Designing a nanobody against a MarR family regulator

The binder covers a patch of a DNA-binding MarR family transcriptional regulator from Actinoplanes. The patch spans a helix end and its adjoining loop, two strands, and a second helix rich in charged side chains. The structures are computed, so every effect on binding is a prediction too.

Target sequence: MDSLALENQVCFALTVATRHVVGLYRPLLAEVNLTHPQYLVLVALWQHGPLSVRRLGDLLHLDSGTLSPLVKRLEAAHYLRRERDPADERKVIITVTSEGEALRRRVEPMSSAAREHLGLSAEDTEQLQAVLSKLTAVSRFD

Starting nanobody: DVQLQESGGGLVQAGGSLRLSCAASGSIDSFYSVGWWRQAPGKEREFVARIYSNGATNLADSVKGRFTISIDSAENTLALQMNRLKPEDTAVYYCFAYRSRDYWGQGTQVTVSS

The two are predicted to dock like this:
Amino acid sequence: MDSLALENQVCFALTVATRHVVGLYRPLLAEVNLTHPQYLVLVALWQHGPLSVRRLGDLLHLDSGTLSPLVKRLEAAHYLRRERDPADERKVIITVTSEGEALRRRVEPMSSAAREHLGLSAEDTEQLQAVLSKLTAVSRFD
Amino acid sequence: DVQLQESGGGLVQAGGSLRLSCAASGSIDSFYSVGWWRQAPGKEREFVARIYSNGATNLADSVKGRFTISIDSAENTLALQMNRLKPEDTAVYYCFAYRSRDYWGQGTQVTVSS
Repeated sequence: MDSLALENQVCFALTVATRHVVGLYRPLLAEVNLTHPQYLVLVALWQHGPLSVRRLGDLLHLDSGTLSPLVKRLEAAHYLRRERDPADERKVIITVTSEGEALRRRVEPMSSAAREHLGLSAEDTEQLQAVLSKLTAVSRFD
Repeated sequence: DVQLQESGGGLVQAGGSLRLSCAASGSIDSFYSVGWWRQAPGKEREFVARIYSNGATNLADSVKGRFTISIDSAENTLALQMNRLKPEDTAVYYCFAYRSRDYWGQGTQVTVSS
């Protein structure tokens, strides 16, 4: 195995795969005026319910500087709102609005179509996630 | 594969109360969330309430303070307590369960007379 061959470069393979997968979603999401990062913010909230900005950033692997503008744009579009946490009024949580719930219904067929086009089985997805988790767990160089 | 069945609909006068139930063929706890949507004649289906597996709830602004959503894990049922009902609440109410996609019940009619 040639460690300098292009086909053996893990970072290149990931870059190409990301470009293709995100590219598949982009035109579908444009029909509802969403970018892919905005879509992922909504997916996290549709799955987990109300979340703090910090917790949402942890789930998406985004820092606050990247996440705050995404949340602000979705809030301006009326898909999200900020509320006080009922269990601890000192905490602010992000909650999906009725408009954001209606958007979920419009987006679900698009997500289903994209998943079908990828052609990955449940087993493929599970194996891919396991391998990717190893990569995301690697510590950064100082 | 998932079967959802609503019950408890009916006719009620404005100001009254009604409690809807939804029974599921599979464990309600296996979903990310479960909840209710409603559809009035000639209108699009609209969101009413959702309860997430962690117990957090989300209600539409039009029903906050009047409706309460809950799960009875022992009975494997979802409930919607509807108080201070208004004629505007008249609709077919649908139970839903969400895990990567929606699963829907057949609906139960709620009619609020003035």

Numbering is sequential along each chain, with no antibody scheme. Each design is made from, and compared with, the best so far, called the template. Changed residues always belong to the binder, and the residues they touch to the target.

1. Tyr98, in CDR3, rests against the target's Trp46 and Arg104. What happens to binding with tryptophan in its place? Predicted binding falls sharply. No reliable complex emerges, perhaps because the larger ring lacks room.

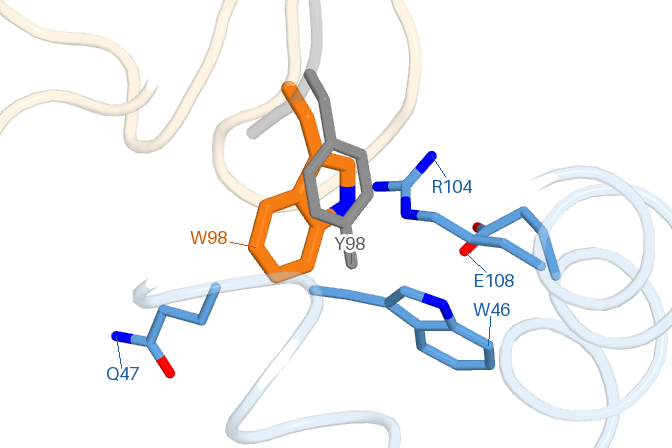
Tryptophan (orange) in place of Tyr98 (gray), with target Trp46, Gln47, Arg104 and Glu108 (blue). Each close-up shows one of several predicted models, with close polar atoms joined by dashes; the discussion ignores those that don't recur across predictions.

2. Tyr32, in CDR1, lies against the target's Gln47. Could asparagine in its place weaken the interaction? Unlikely; predicted binding stays similar. Asn32 only grazes Gln47, and a few packing contacts elsewhere disappear, so the ring seems to contribute little here. The template stays.

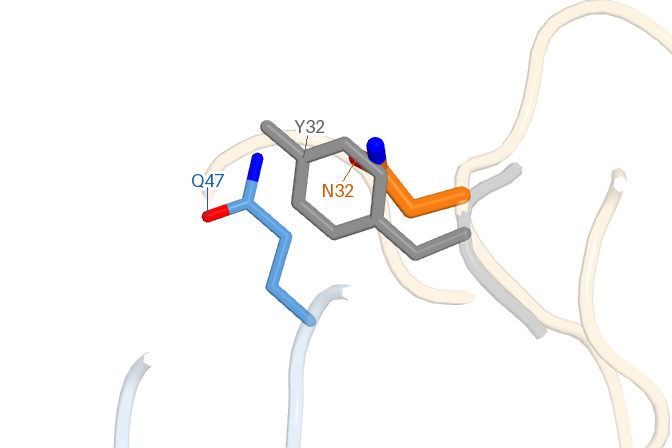
Asparagine in place of Tyr32, with target Gln47.

3. With asparagine in place of Tyr98, which meets the target's Trp46 and Arg104, is affinity likely to be gained or lost? A gain is predicted. Asn98 just brushes Arg104, while binder Tyr52 now reaches target Gln47. A smaller side chain may let the binder settle differently, though the contacts offer no clear explanation. This becomes the template.

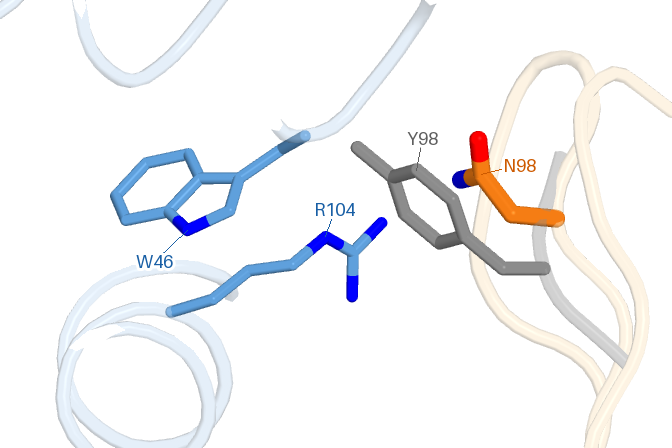
Asparagine in place of Tyr98, with target Trp46 and Arg104.

4. Tyr32 touches the target's Gln47, Tyr52 covers Gln47 through Pro50, Thr57 grazes Pro50, and Asn58 hydrogen-bonds to the Val96 backbone. How would you rate phenylalanine in place of both tyrosines, alanine in place of Thr57 and proline in place of Asn58? Very harmful, most likely. The binder finds no dependable placement. Proline cannot donate a hydrogen bond, but no single change can be blamed.

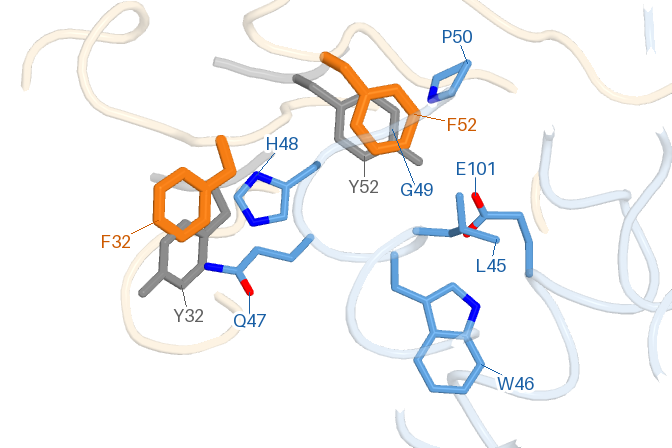
Phenylalanine in place of Tyr52 and Tyr32, with target Leu45 through Pro50 and Glu101.

5. Asp102, in CDR3, forms a salt bridge with the target's Arg104 and sits against the like-charged Glu108. What affinity change is expected with proline in its place? A large decrease. The complex no longer models convincingly, plausibly because proline removes the charge pairing and constrains the loop.

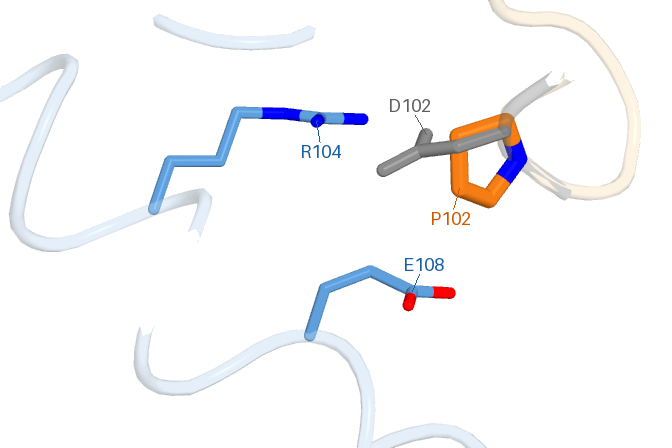
Proline in place of Asp102, overlaid on the template's pose, with target Arg104 and Glu108.

6. Tyr32 and Tyr52 cover the target's Gln47 through Pro50, Ser100 skims Arg115, and Asp102 pairs with Arg104. Would phenylalanine in place of Tyr32, tryptophan in place of Tyr52, aspartate in place of Ser100 and glutamate in place of Asp102 give a better binder? No, a far worse one is predicted. Its position is uncertain, and the four effects cannot be separated.

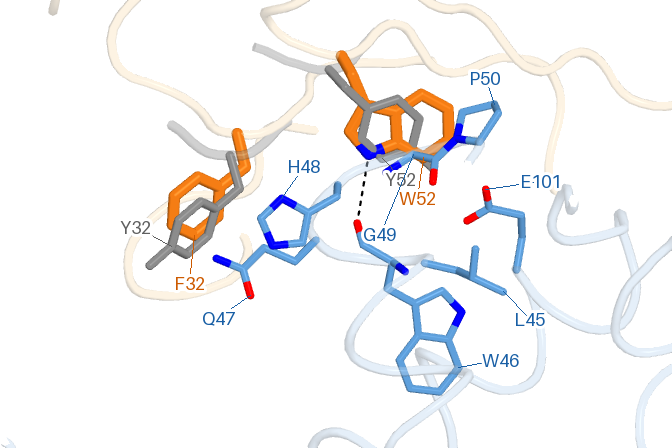
Tryptophan in place of Tyr52 and phenylalanine in place of Tyr32, with target Leu45 through Pro50 and Glu101.

7. Arg50, in CDR2, makes a salt bridge with the target's Glu101 but lies near the positive Arg104. What happens with tyrosine in its place? Predicted binding drops steeply. No credible arrangement is found; the long, rigid ring may fit poorly beside Glu101.

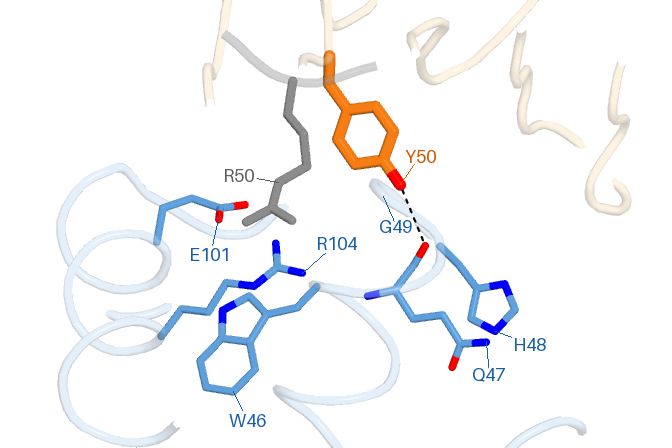
Tyrosine in place of Arg50, with target Trp46 through Gly49, Glu101 and Arg104.

8. Could histidine in place of Arg50, between those same opposite target charges, weaken the interaction? Unlikely; it should strengthen it. His50 hydrogen-bonds to Glu101, and binder Asn58 gains contact with target Thr95. The compact, largely neutral ring probably satisfies the acid without repelling Arg104. This becomes the template, keeping Asn98.

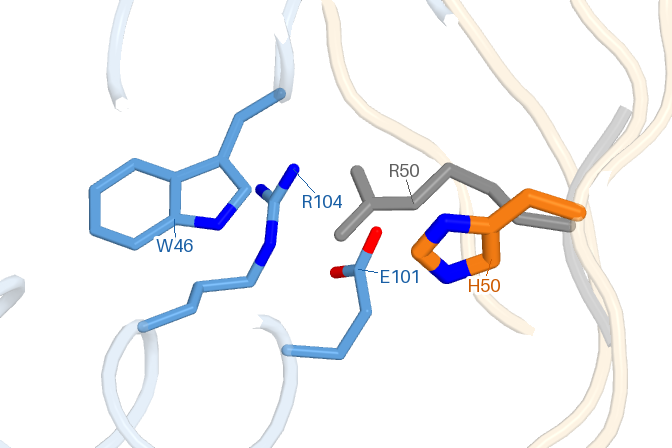
Histidine in place of Arg50, with target Trp46, Glu101 and Arg104.

9. Asn54, Thr57 and Asn98 lightly touch the target's His48, Pro50 and Arg104 respectively, while Asn58 engages Thr95 and Val96. Is affinity gained or lost with serine in place of Asn54, isoleucine in place of Thr57, and tyrosine in place of both Asn58 and Asn98? A heavy loss is predicted. No trustworthy complex forms, leaving the cause unresolved.

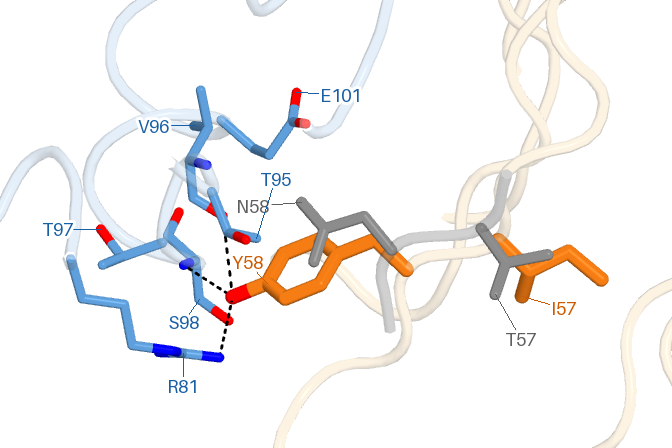
Tyrosine in place of Asn58 and isoleucine in place of Thr57, with target Arg81, Thr95 through Ser98 and Glu101.

10. Asn58, in CDR2, leans on the target's Thr95 and hydrogen-bonds to the Val96 backbone. How would you rate glutamine in its place? Very harmful, most likely. Both contacts survive, but binder Lys64 loses its salt bridge to target Glu83. The extra length may nudge the binder away, although the contacts hardly explain so large an effect.

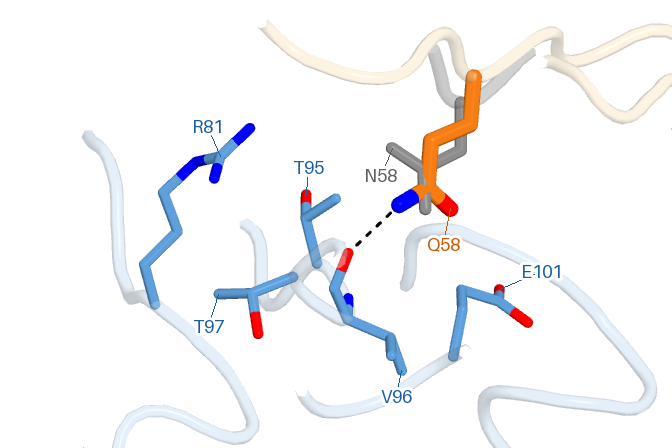
Glutamine in place of Asn58, with target Arg81, Thr95 through Thr97 and Glu101.

11. Phe96, at the base of CDR3, presses on the target's Arg104. What affinity change is expected with isoleucine in its place? None to speak of. Ile96 scarcely reaches Arg104, but new hydrogen bonds may compensate: binder Asn54 to the target's His48 backbone, and binder Asn98 to Arg104. The template stays.

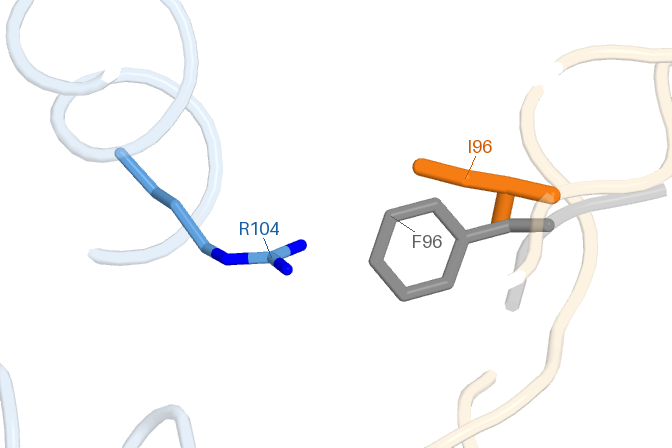
Isoleucine in place of Phe96, with target Arg104.

12. Tyr32 meets the target's Gln47, Tyr52 covers His48 through Pro50, and Asn98 and Asp102 face Arg104. Would asparagine in place of Tyr32, aspartate in place of Tyr52, arginine in place of Asn98 and tyrosine in place of Asp102 give a better binder? No, a much worse one is predicted. No convincing fit appears. Removing an acid and adding a base near Arg104 may contribute, as may losing the ring at 52.

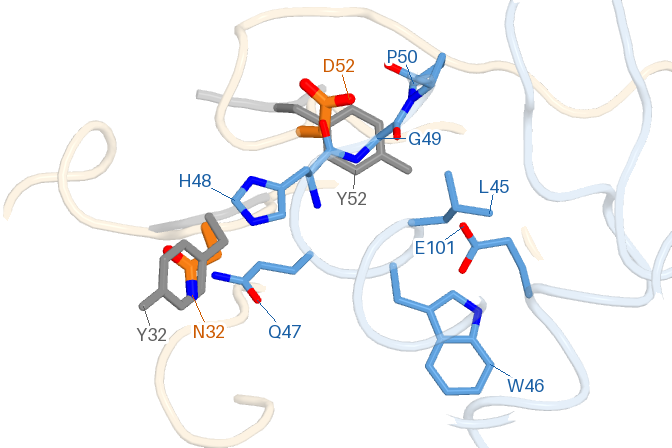
Aspartate in place of Tyr52 and asparagine in place of Tyr32, overlaid on the template's pose, with target Leu45 through Pro50 and Glu101.

13. Ser33, in CDR1, grazes the target's Trp46; Phe96 and, faintly, Asn98 touch Arg104; Ser100 has no lasting contact. What happens with arginine in place of Ser33, isoleucine in place of Phe96, tyrosine in place of Asn98 and glycine in place of Ser100? Predicted binding increases. Arg33 lies against Trp46, hydrogen-bonds to its backbone and forms a salt bridge with Glu101, despite nearby Arg104. Tyr98 rests on Arg104, while Ile96 and Gly100 make no consistent contact. Binder Tyr32 and Asn54 gain hydrogen bonds to target Arg104 and the His48 backbone respectively. The credit cannot be divided here, and all four changes enter the template.

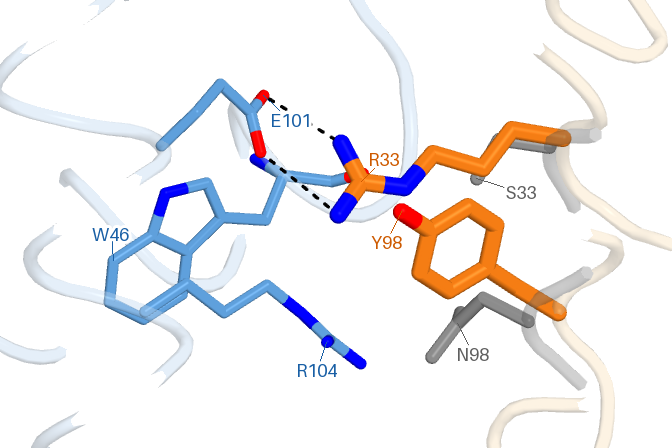
Arginine in place of Ser33 and tyrosine in place of Asn98, with target Trp46, Glu101 and Arg104.

14. Arg33 links the target's Trp46 and Glu101. Could histidine in its place weaken the interaction? Yes, it likely does. His33 keeps the backbone hydrogen bond but loses the packing and salt bridge, and binder Tyr32 releases target Arg104. Arginine's reach and charge seem to matter.

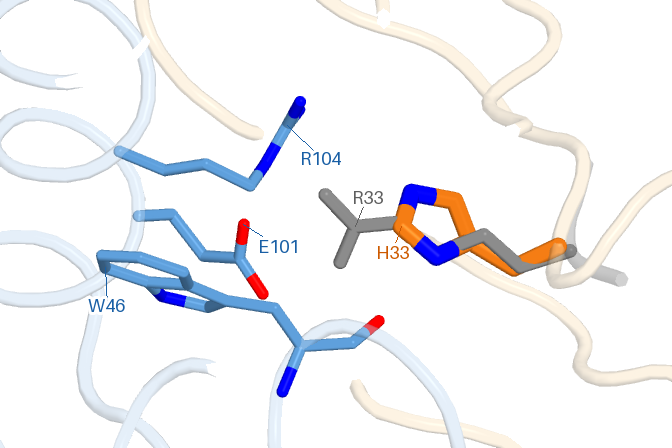
Histidine in place of Arg33, with target Trp46, Glu101 and Arg104.

15. With glutamine in place of Arg33, facing the same target residues, is affinity gained or lost? Likely lost. Gln33 hydrogen-bonds to the Trp46 backbone and Arg104, and binder His50 and Tyr52 bond to target Glu101. These neutral bonds apparently cannot replace arginine's salt bridge and packing.

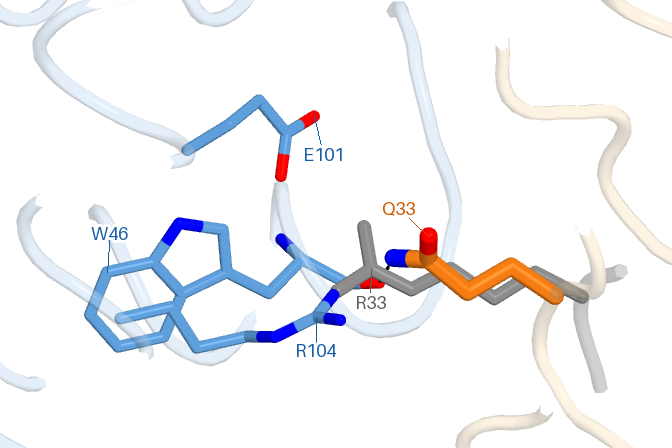
Glutamine in place of Arg33, with target Trp46, Glu101 and Arg104.

16. Tyr52, in CDR2, spreads across the target's Gln47, His48, Gly49 and Pro50. How would you rate arginine in its place? Very harmful, most likely. The binder has no well-defined position, suggesting that a flexible, charged chain cannot stand in for a flat ring.

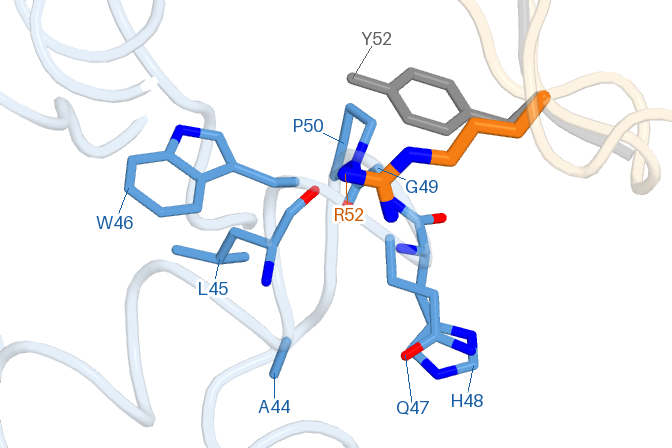
Arginine in place of Tyr52, overlaid on the template's pose, with target Ala44 through Pro50.

17. What affinity change is expected with phenylalanine in place of Tyr52, over that same target loop? A decrease. Phe52 touches all four residues, but binder Tyr32, Arg33 and His50 each lose a contact. The tyrosine hydroxyl may help position these neighbors.

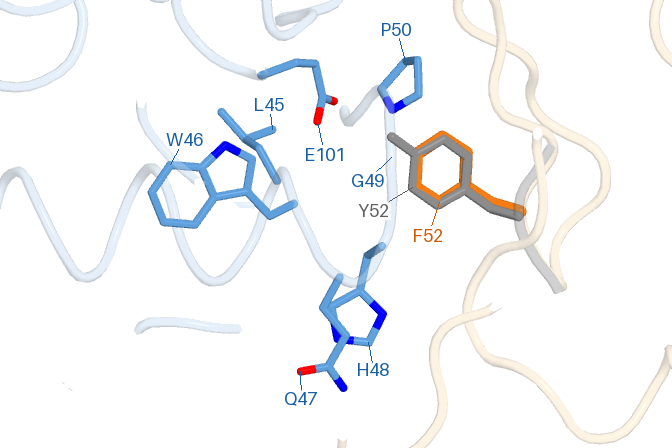
Phenylalanine in place of Tyr52, with target Leu45 through Pro50 and Glu101.

18. Would leucine in place of Tyr52, against the target's Gln47 through Pro50, give a better binder? No, a far worse one is predicted. The modeled complex is unreliable, so hydrophobicity without an aromatic face seems insufficient.

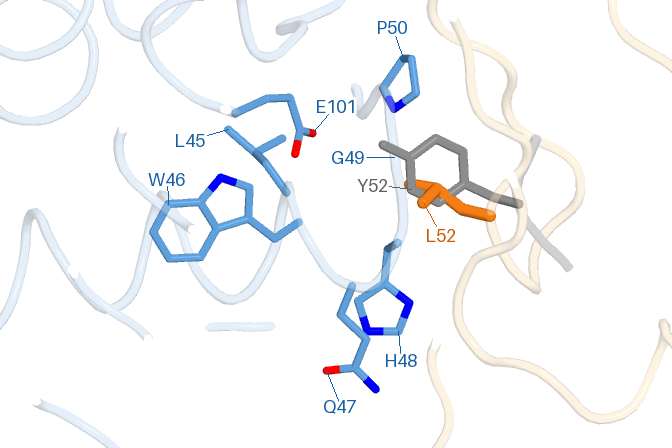
Leucine in place of Tyr52, overlaid on the template's pose, with target Leu45 through Pro50 and Glu101.

The best overall is design 13, predicted to bind far better than the start. It carries Arg33, His50, Ile96 and Gly100, with the original tyrosine restored at 98.

Final nanobody: DVQLQESGGGLVQAGGSLRLSCAASGSIDSFYRVGWWRQAPGKEREFVAHIYSNGATNLADSVKGRFTISIDSAENTLALQMNRLKPEDTAVYYCIAYRGRDYWGQGTQVTVSS

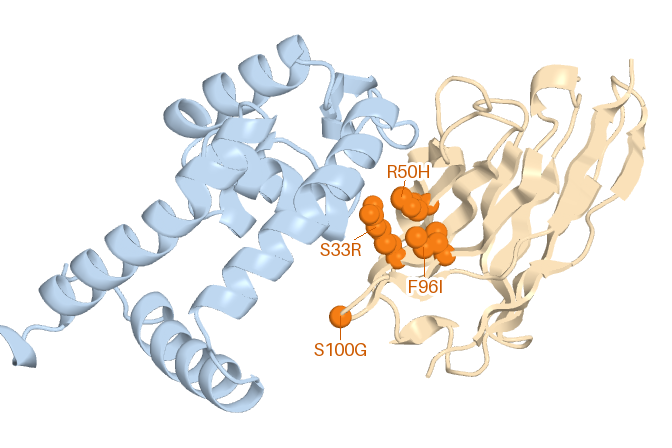
The whole final complex, with the target pale blue, the binder pale orange and side chains that differ from the start as orange spheres.

The predictions favor a binder with tyrosine at 52 lying across the target's Gln47 through Pro50, and arginine at 33 spanning target Trp46 and Glu101. They favor a compact histidine at 50 beside Glu101, a short asparagine at 58 against the target's Val96 backbone, and aspartate at 102 opposite target Arg104. Framework residues Trp37, Phe47 and Lys64 add packing and a salt bridge, though they go untested. Binder positions 32 and 96 appear more tolerant, and 98 accepts asparagine or tyrosine depending on its surroundings. The predictions argue against tryptophan at 98, tyrosine at 50, proline at 102, a longer side chain at 58, and giving up either Arg33 or Tyr52.